# Side-chain swaps in a minibinder against methyltransferase H

A tryptophan on a short stretch of helix marks one end of the binding site on ribosomal RNA large subunit methyltransferase H from Bacteroidota. The binder is a 65-residue miniprotein that meets this site with two helices and their connecting loop. All structures and binding effects described here are computed, and none is measured.

Target sequence: MKMVLLLAGKTDQPWIRDGVAEYEKRISKYVRLEIITLPDVKNPGNRPDGWVKSKEAEKMVSFFRSDDHVVLLDERGTDYSTLGLAGWLRKAMMLPSKRIVFVVGGPYGFDPSVTARADHSISLSRLTFSHQVVRLLFAEQLYRVLSVNAGDPYHHE

Starting binder: GDDEKEAEIGREMLQEYKEMILYARAQEEKPDIPPSELLFEWAKKLFAKVRKHYTKEEIEEYVNQ

Predicted structure:
Amino acid sequence: MKMVLLLAGKTDQPWIRDGVAEYEKRISKYVRLEIITLPDVKNPGNRPDGWVKSKEAEKMVSFFRSDDHVVLLDERGTDYSTLGLAGWLRKAMMLPSKRIVFVVGGPYGFDPSVTARADHSISLSRLTFSHQVVRLLFAEQLYRVLSVNAGDPYHHE
Amino acid sequence: GDDEKEAEIGREMLQEYKEMILYARAQEEKPDIPPSELLFEWAKKLFAKVRKHYTKEEIEEYVNQ
Repeated sequence: MKMVLLLAGKTDQPWIRDGVAEYEKRISKYVRLEIITLPDVKNPGNRPDGWVKSKEAEKMVSFFRSDDHVVLLDERGTDYSTLGLAGWLRKAMMLPSKRIVFVVGGPYGFDPSVTARADHSISLSRLTFSHQVVRLLFAEQLYRVLSVNAGDPYHHE
Repeated sequence: GDDEKEAEIGREMLQEYKEMILYARAQEEKPDIPPSELLFEWAKKLFAKVRKHYTKEEIEEYVNQ
């Protein structure tokens, strides 16, 4: 099974981009991970937030395959401990899906078309984070969970 | 101008630093596996950049609001 991290729009800050790349390198020791960045929505200036959110959703839904296992990173999702998330991932990797697609939404959140398609949602914390920072924090969490499942020391980088 | 752009960059980095610290604190309150040392290394690097715009005291005050 392959993992995909699907990002709504470009990563703006060099330090976030560099940090995600470092975690991607470390994650690659455990699984095939592909990070896919969807293009930014064009001409948003005169459009309401709901329109932008809908256009982001069209791109996400167009990316999904019918047999994907789609997992949203959403503050209202399941708030796992690290060991809990590790257990969940072990079970998810046994699913018949060819890929697990983790989705980081844009600044406006997820359109109903995306939440209706999703198979699961997870939360990093009860706190609200910017959609840019979530990218790095999830990469850290995924690396930590994969290290646990591989039996590697938890505190090594 | 350049001054306004620089100030905006500083505010964005300060907010991002706060988010990382609050995440790390929330993870330390969970009684299982702490965040990786790499996360703290990134937090230190970001702190150094934010220090170009704010004093240590200003950063601590903002984070602890």

## 1. E12Y, I33D and L46Y

Together, E12Y, I33D and L46Y yield a binder predicted to grip the target less firmly than the starting design. Originally, binder Glu12 hydrogen-bonds to target Gln13, Leu46 rests on target Trp15, and Ile33 nestles among target Thr82, Leu83, Arg144, Val148 and Tyr154. Burying aspartate in that largely nonpolar patch may be costly, but the variant has no reliable pose and no swap is isolated.

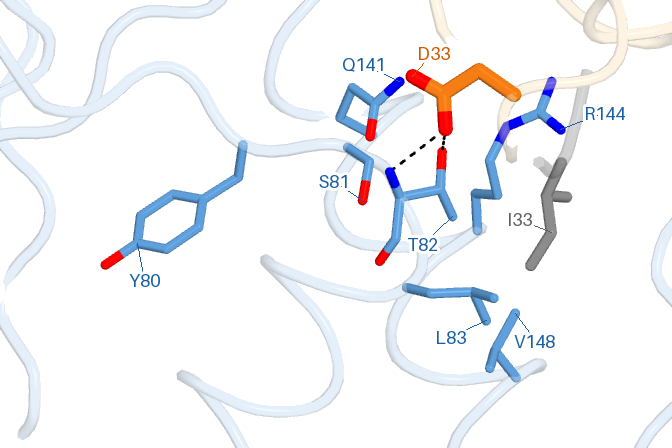
I33D near target Thr82, Leu83, Arg144 and Val148, with the old side chain gray, the new one orange and target residues blue. Dashes in these pictures mark polar contacts in a single prediction; the description keeps to bonds found in a majority of the models.

## 2. E37I

The binder with E37I should bind about as avidly as the starting design. Binder Glu37 grazes target His155 and Glu157, whereas isoleucine lies against His155. Binder Ser36 gains a hydrogen bond to target Tyr154, while Leu38 loses contact with target Glu22. These changes may cancel, and the swap is not kept.

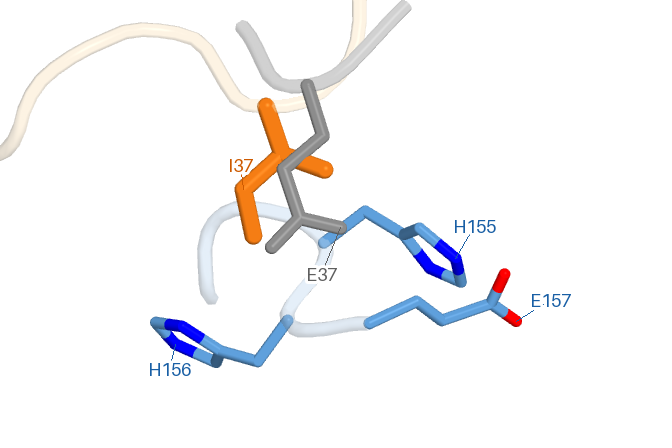
E37I beside target His155, His156 and Glu157.

## 3. K30M, P34E and L46N

With K30M, P34E and L46N, the binder is expected to engage the target far less readily. Methionine cannot reproduce the salt bridge from binder Lys30 to target Asp79. Glutamate may loosen the loop where the Pro34 backbone bonds to target Arg144, and asparagine offers target Trp15 a polar partner in place of leucine. Any of these could contribute, as the variant cannot be placed with confidence.

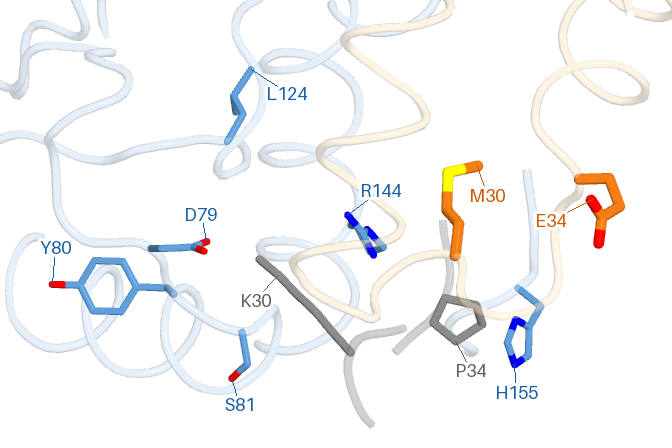
K30M and P34E laid onto the earlier pose, near target Asp79, Tyr80 and Arg144.

## 4. A26Y

If A26Y is made, the binder is predicted to bind about equally well. Binder Ala26, in the first helix, scarcely reaches target Ser125 and Leu127. Tyrosine leans on Ser125 and hydrogen-bonds to target Asp79, but neighboring binder Gln27 loses its bond to the backbone of target Leu124. The trade appears even, and alanine stays.

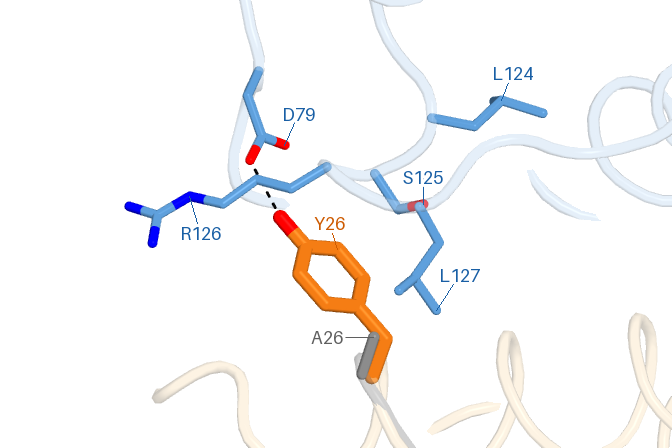
A26Y with target Asp79, Leu124, Ser125 and Leu127.

## 5. P35E

For P35E, predicted binding deteriorates. Binder Pro35 sits in the loop and only brushes target Glu140 and Arg144, and the variant has no dependable pose. So light a contact explains little, although the proline ring may help hold the loop in shape.

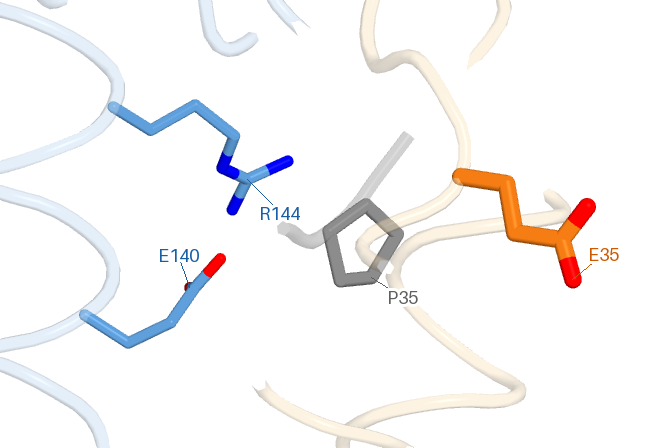
P35E laid onto the earlier pose, beside target Glu140 and Arg144.

## 6. L22N, L38F and L39H

Combining L22N, L38F and L39H gives a weaker modelled grip than the starting design. Binder Leu22 hardly meets the target, but in the second helix Leu38 lies against target Glu22, Tyr23 and Arg26, and Leu39 against target Glu140. Aromatic rings may fit poorly in these spaces, though without a reliable pose the cause stays open.

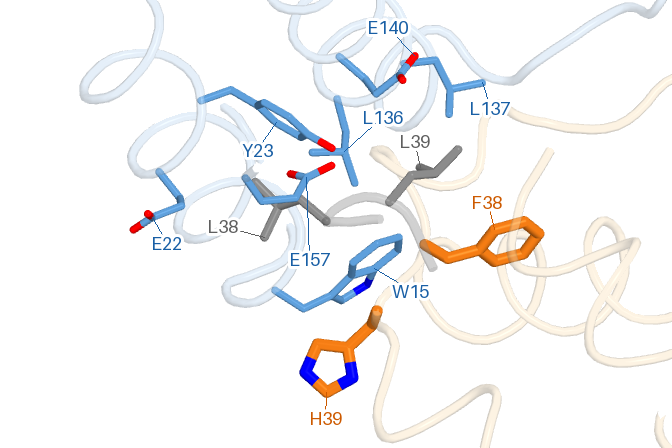
L38F and L39H laid onto the earlier pose, near target Glu22, Tyr23 and Glu140.

## 7. S36T

The S36T variant should bind about as avidly as the starting design. Both residues at this loop position hydrogen-bond to target Tyr23 and, through the backbone, to target Glu140. Threonine adds packing against target Glu140, Tyr143, Arg144 and Tyr154 without evident benefit, suggesting that the shared hydroxyl matters more. Serine stays.

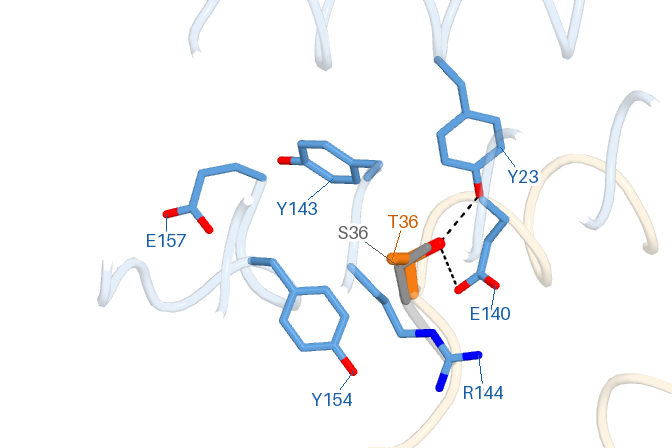
S36T among target Tyr23, Glu140, Tyr143, Arg144 and Tyr154.

## 8. Y23N, I33R and L39A

Carrying Y23N, I33R and L39A, the binder is predicted to bind far less readily. Binder Tyr23 ordinarily lies against target Phe129 and Leu137 and hydrogen-bonds to Glu140, Gln141 and Arg144, a span probably beyond asparagine. I33R would bring positive charge near target Arg144, and L39A shortens a side chain that meets target Glu140. No trustworthy pose emerges, and these effects cannot be separated.

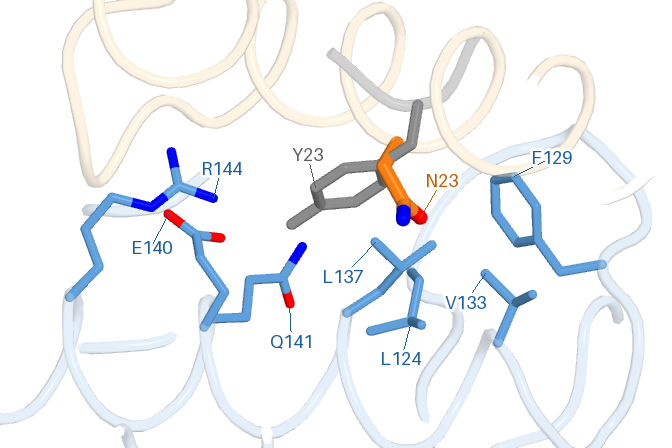
Y23N laid onto the earlier pose, facing target Phe129, Leu137, Glu140, Gln141 and Arg144.

## 9. E16T

Once E16T is made, the binder is expected to bind far better than the starting design. Binder Glu16, in the first helix, contacts target Gln13, Trp15 and Val133, with a hydrogen bond to Trp15. Threonine bonds to both Gln13 and Trp15 and adds packing against target Ile16. Binder Ile9 and Met13 also settle onto Trp15, although Met20 leaves it. A compact, uncharged side chain plausibly lets the helix fit this nonpolar patch more closely. This variant becomes the best design so far.

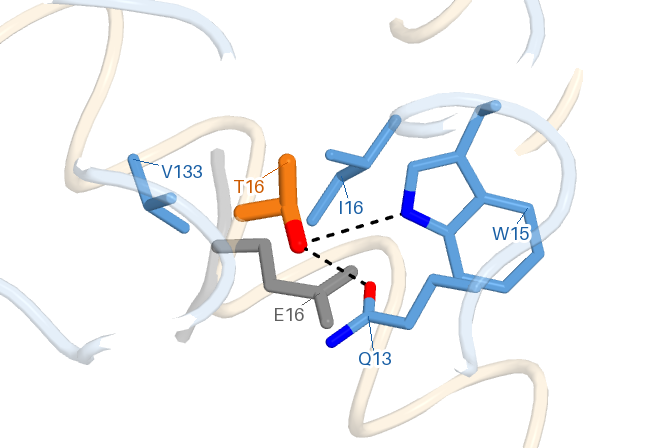
E16T with target Gln13, Trp15, Ile16 and Val133.

## 10. Y23M

With Y23M, computed binding deteriorates sharply from the best design so far. Methionine keeps the packing against target Phe129 and Leu137 and reaches Leu124, but loses the hydrogen bond to target Gln141. Backbone bonds from binder Ile33 to target Arg144 and from Ser36 to target Glu140 also disappear. Nonpolar bulk alone seems insufficient here, and tyrosine is retained.

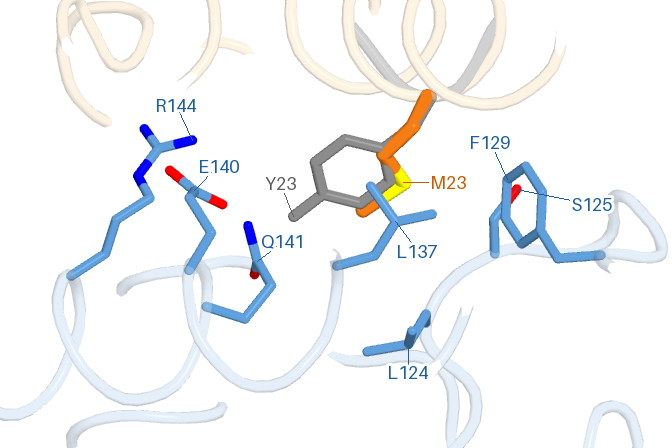
Y23M among target Leu124, Phe129, Leu137 and Gln141.

## 11. L46I

L46I yields a binder predicted to grip about as firmly as the best design so far. Either isomer, projecting from the second helix, rests against target Trp15. The indole apparently accepts both branching patterns, and the swap is not carried forward.

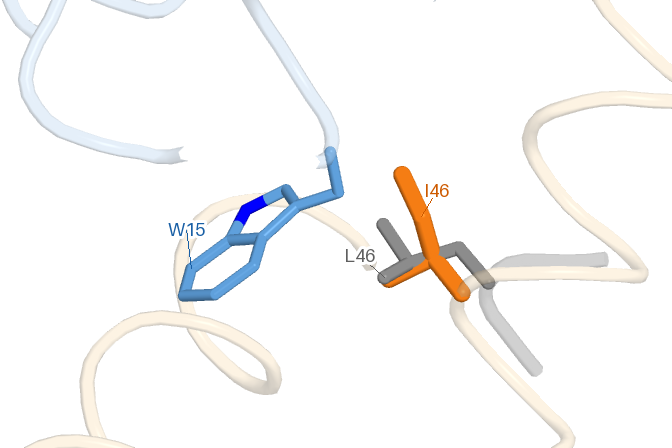
L46I beside target Trp15.

## 12. L22E, F40V and L46P

The binder with L22E, F40V and L46P should bind far less avidly than the best design so far. Binder Leu22 skims target Leu127, Phe40 has no lasting target contact, and Leu46 meets target Trp15. Proline could disrupt the second helix, and losing phenylalanine could weaken the binder's own fold. Both remain conjectures, since the variant lacks a credible pose.

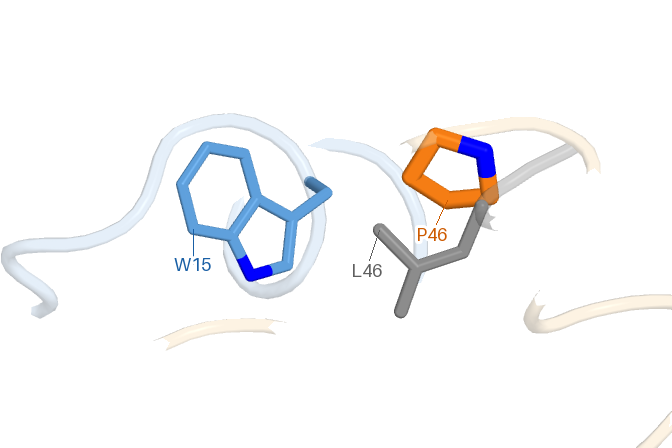
L46P laid onto the earlier pose, next to target Trp15.

## 13. E12Q

With E12Q, the binder is expected to engage the target much as before. Binder Glu12 now lies against target Trp15, whereas glutamine only grazes target Gln13. Binder Gln27 regains its hydrogen bond to target Leu124, while Pro34 loses its bond to target Arg144. The charge seems dispensable, and this variant is set aside.

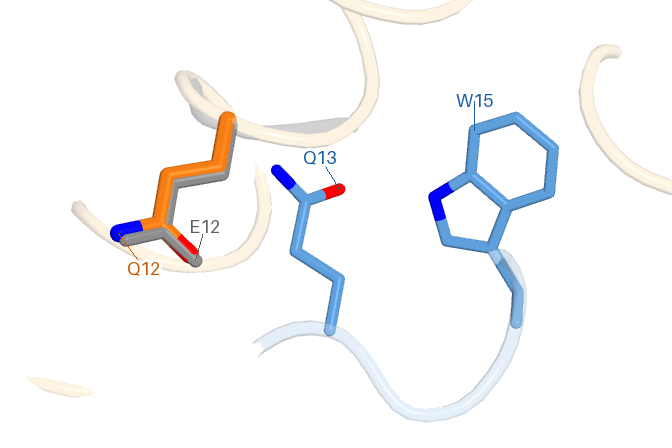
E12Q near target Gln13 and Trp15.

## 14. W42L

If W42L is made, the binder is predicted to bind better. Binder Trp42, in the second helix, lies across target Asp18, Gly19 and Glu22. Leucine keeps the Gly19 contact and meets target Tyr23. Glycine leaves a shallow hollow on a helix, which the smaller side chain may fit more comfortably. W42L joins E16T in the best design so far.

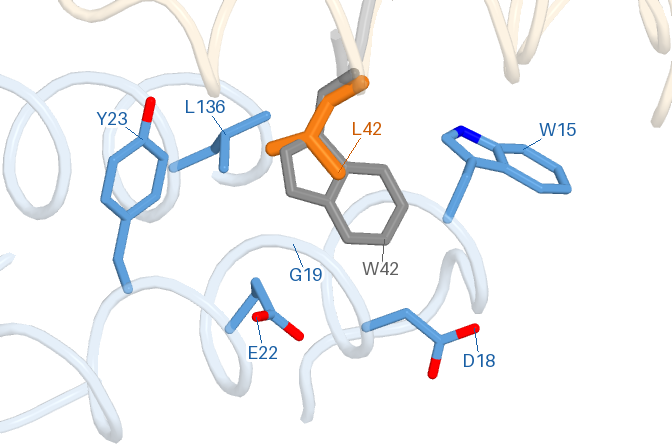
W42L against target Asp18, Gly19, Glu22 and Tyr23.

## 15. E12Q, P31G and E37P

For E12Q, P31G and E37P together, predicted binding improves. Binder Gln12 rests on target Trp15, and neither residue at loop position 31 holds a target contact. At the start of the second helix, Pro37 lies against target Tyr154, His155 and His156, whereas glutamate only skimmed this tail.

Proline suits a helix's first turn and packs well with aromatic rings. Since E12Q and E37I were each about neutral in earlier backgrounds, it is a plausible contributor, but no variant isolates it. All three swaps enter the best design so far.

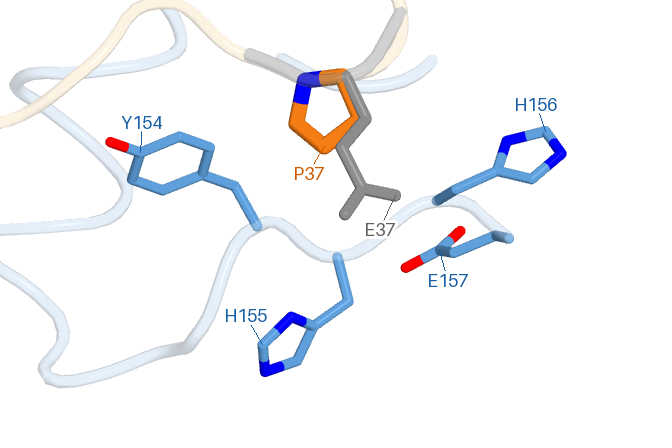
E37P beside target Tyr154, His155 and His156.

## 16. M20S

M20S yields a binder expected to grip less firmly than the best design so far. Binder Met20 reaches from the first helix to target Leu136, whereas serine makes only glancing contact with Leu136 and Leu137. Binder Ser36 also loses a hydrogen bond and packing with target Glu140. The short polar side chain probably leaves nonpolar surface uncovered, and methionine stays.

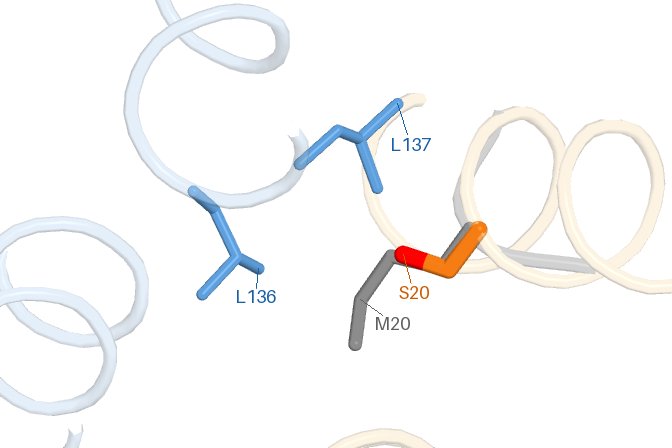
M20S facing target Leu136 and Leu137.

## 17. P35R

The P35R variant should bind less avidly than the best design so far. Binder Pro35 lightly touches target Glu140, Arg144 and Tyr154, while arginine finds no stable partner. Binder Tyr23 and Gln27 both lose hydrogen bonds to target Arg144. Because replacements of either charge fare worse, lost loop rigidity is a likelier cause than charge alone. Proline is kept.

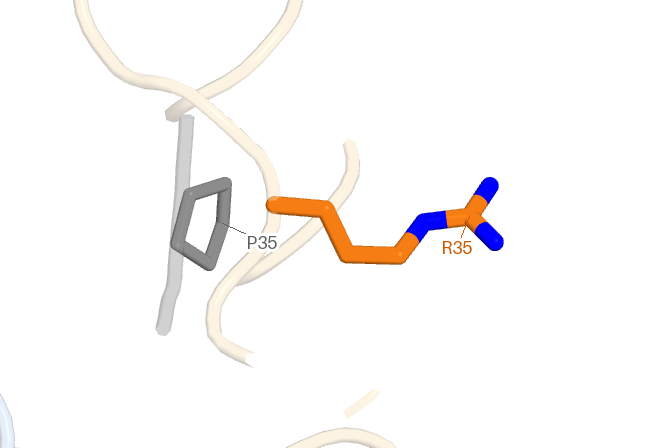
P35R with the old binder laid onto the new pose and no target residue close enough to draw.

## The best design and what the target favors

The best design overall carries E12Q, E16T, P31G, E37P and W42L. It is predicted to bind far better than the start, with a confidently modelled interface.

Final binder: GDDEKEAEIGRQMLQTYKEMILYARAQEEKGDIPPSPLLFELAKKLFAKVRKHYTKEEIEEYVNQ

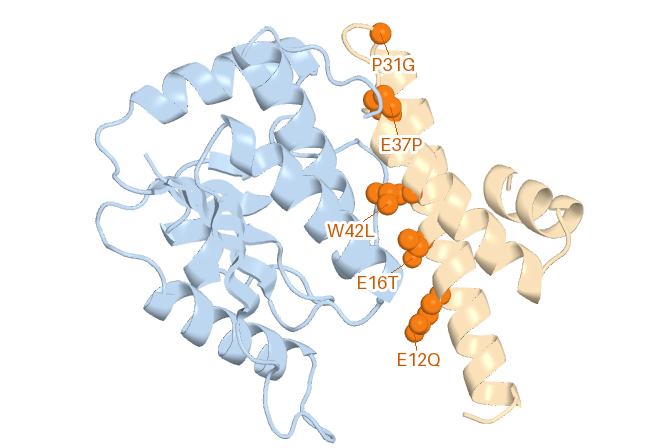
The final complex, with the target pale blue, the binder pale orange and side chains that differ from the start as orange spheres.

Around target Trp15, the predictions favor a small hydrogen-bonding threonine at binder position 16, with nonpolar support from Ile9, Met13 and either leucine or isoleucine at 46. They favor methionine at 20 to cover target Leu136, and leucine over tryptophan at 42, opposite target Gly19. At binder position 23 they favor tyrosine, which offers a ring to target Phe129 and Leu137 and a hydroxyl to target Glu140, Gln141 and Arg144.

In and around the loop, the favored binder keeps Lys30 paired with target Asp79, Asp32 bonded to target Ser81 and Thr82, and nonpolar Ile33 against target Leu83 and Val148. Position 35 prefers proline, 36 accepts serine or threonine, and Pro37 is favored in combination with Gln12 and Gly31.

The predictions disfavor charged replacements for binder Pro35, a short polar residue at 20 and methionine at 23. Less certainly, because the swaps come in groups, they also disfavor charge at 33, replacing the leucines at 38 and 39, and proline or polar residues at 46.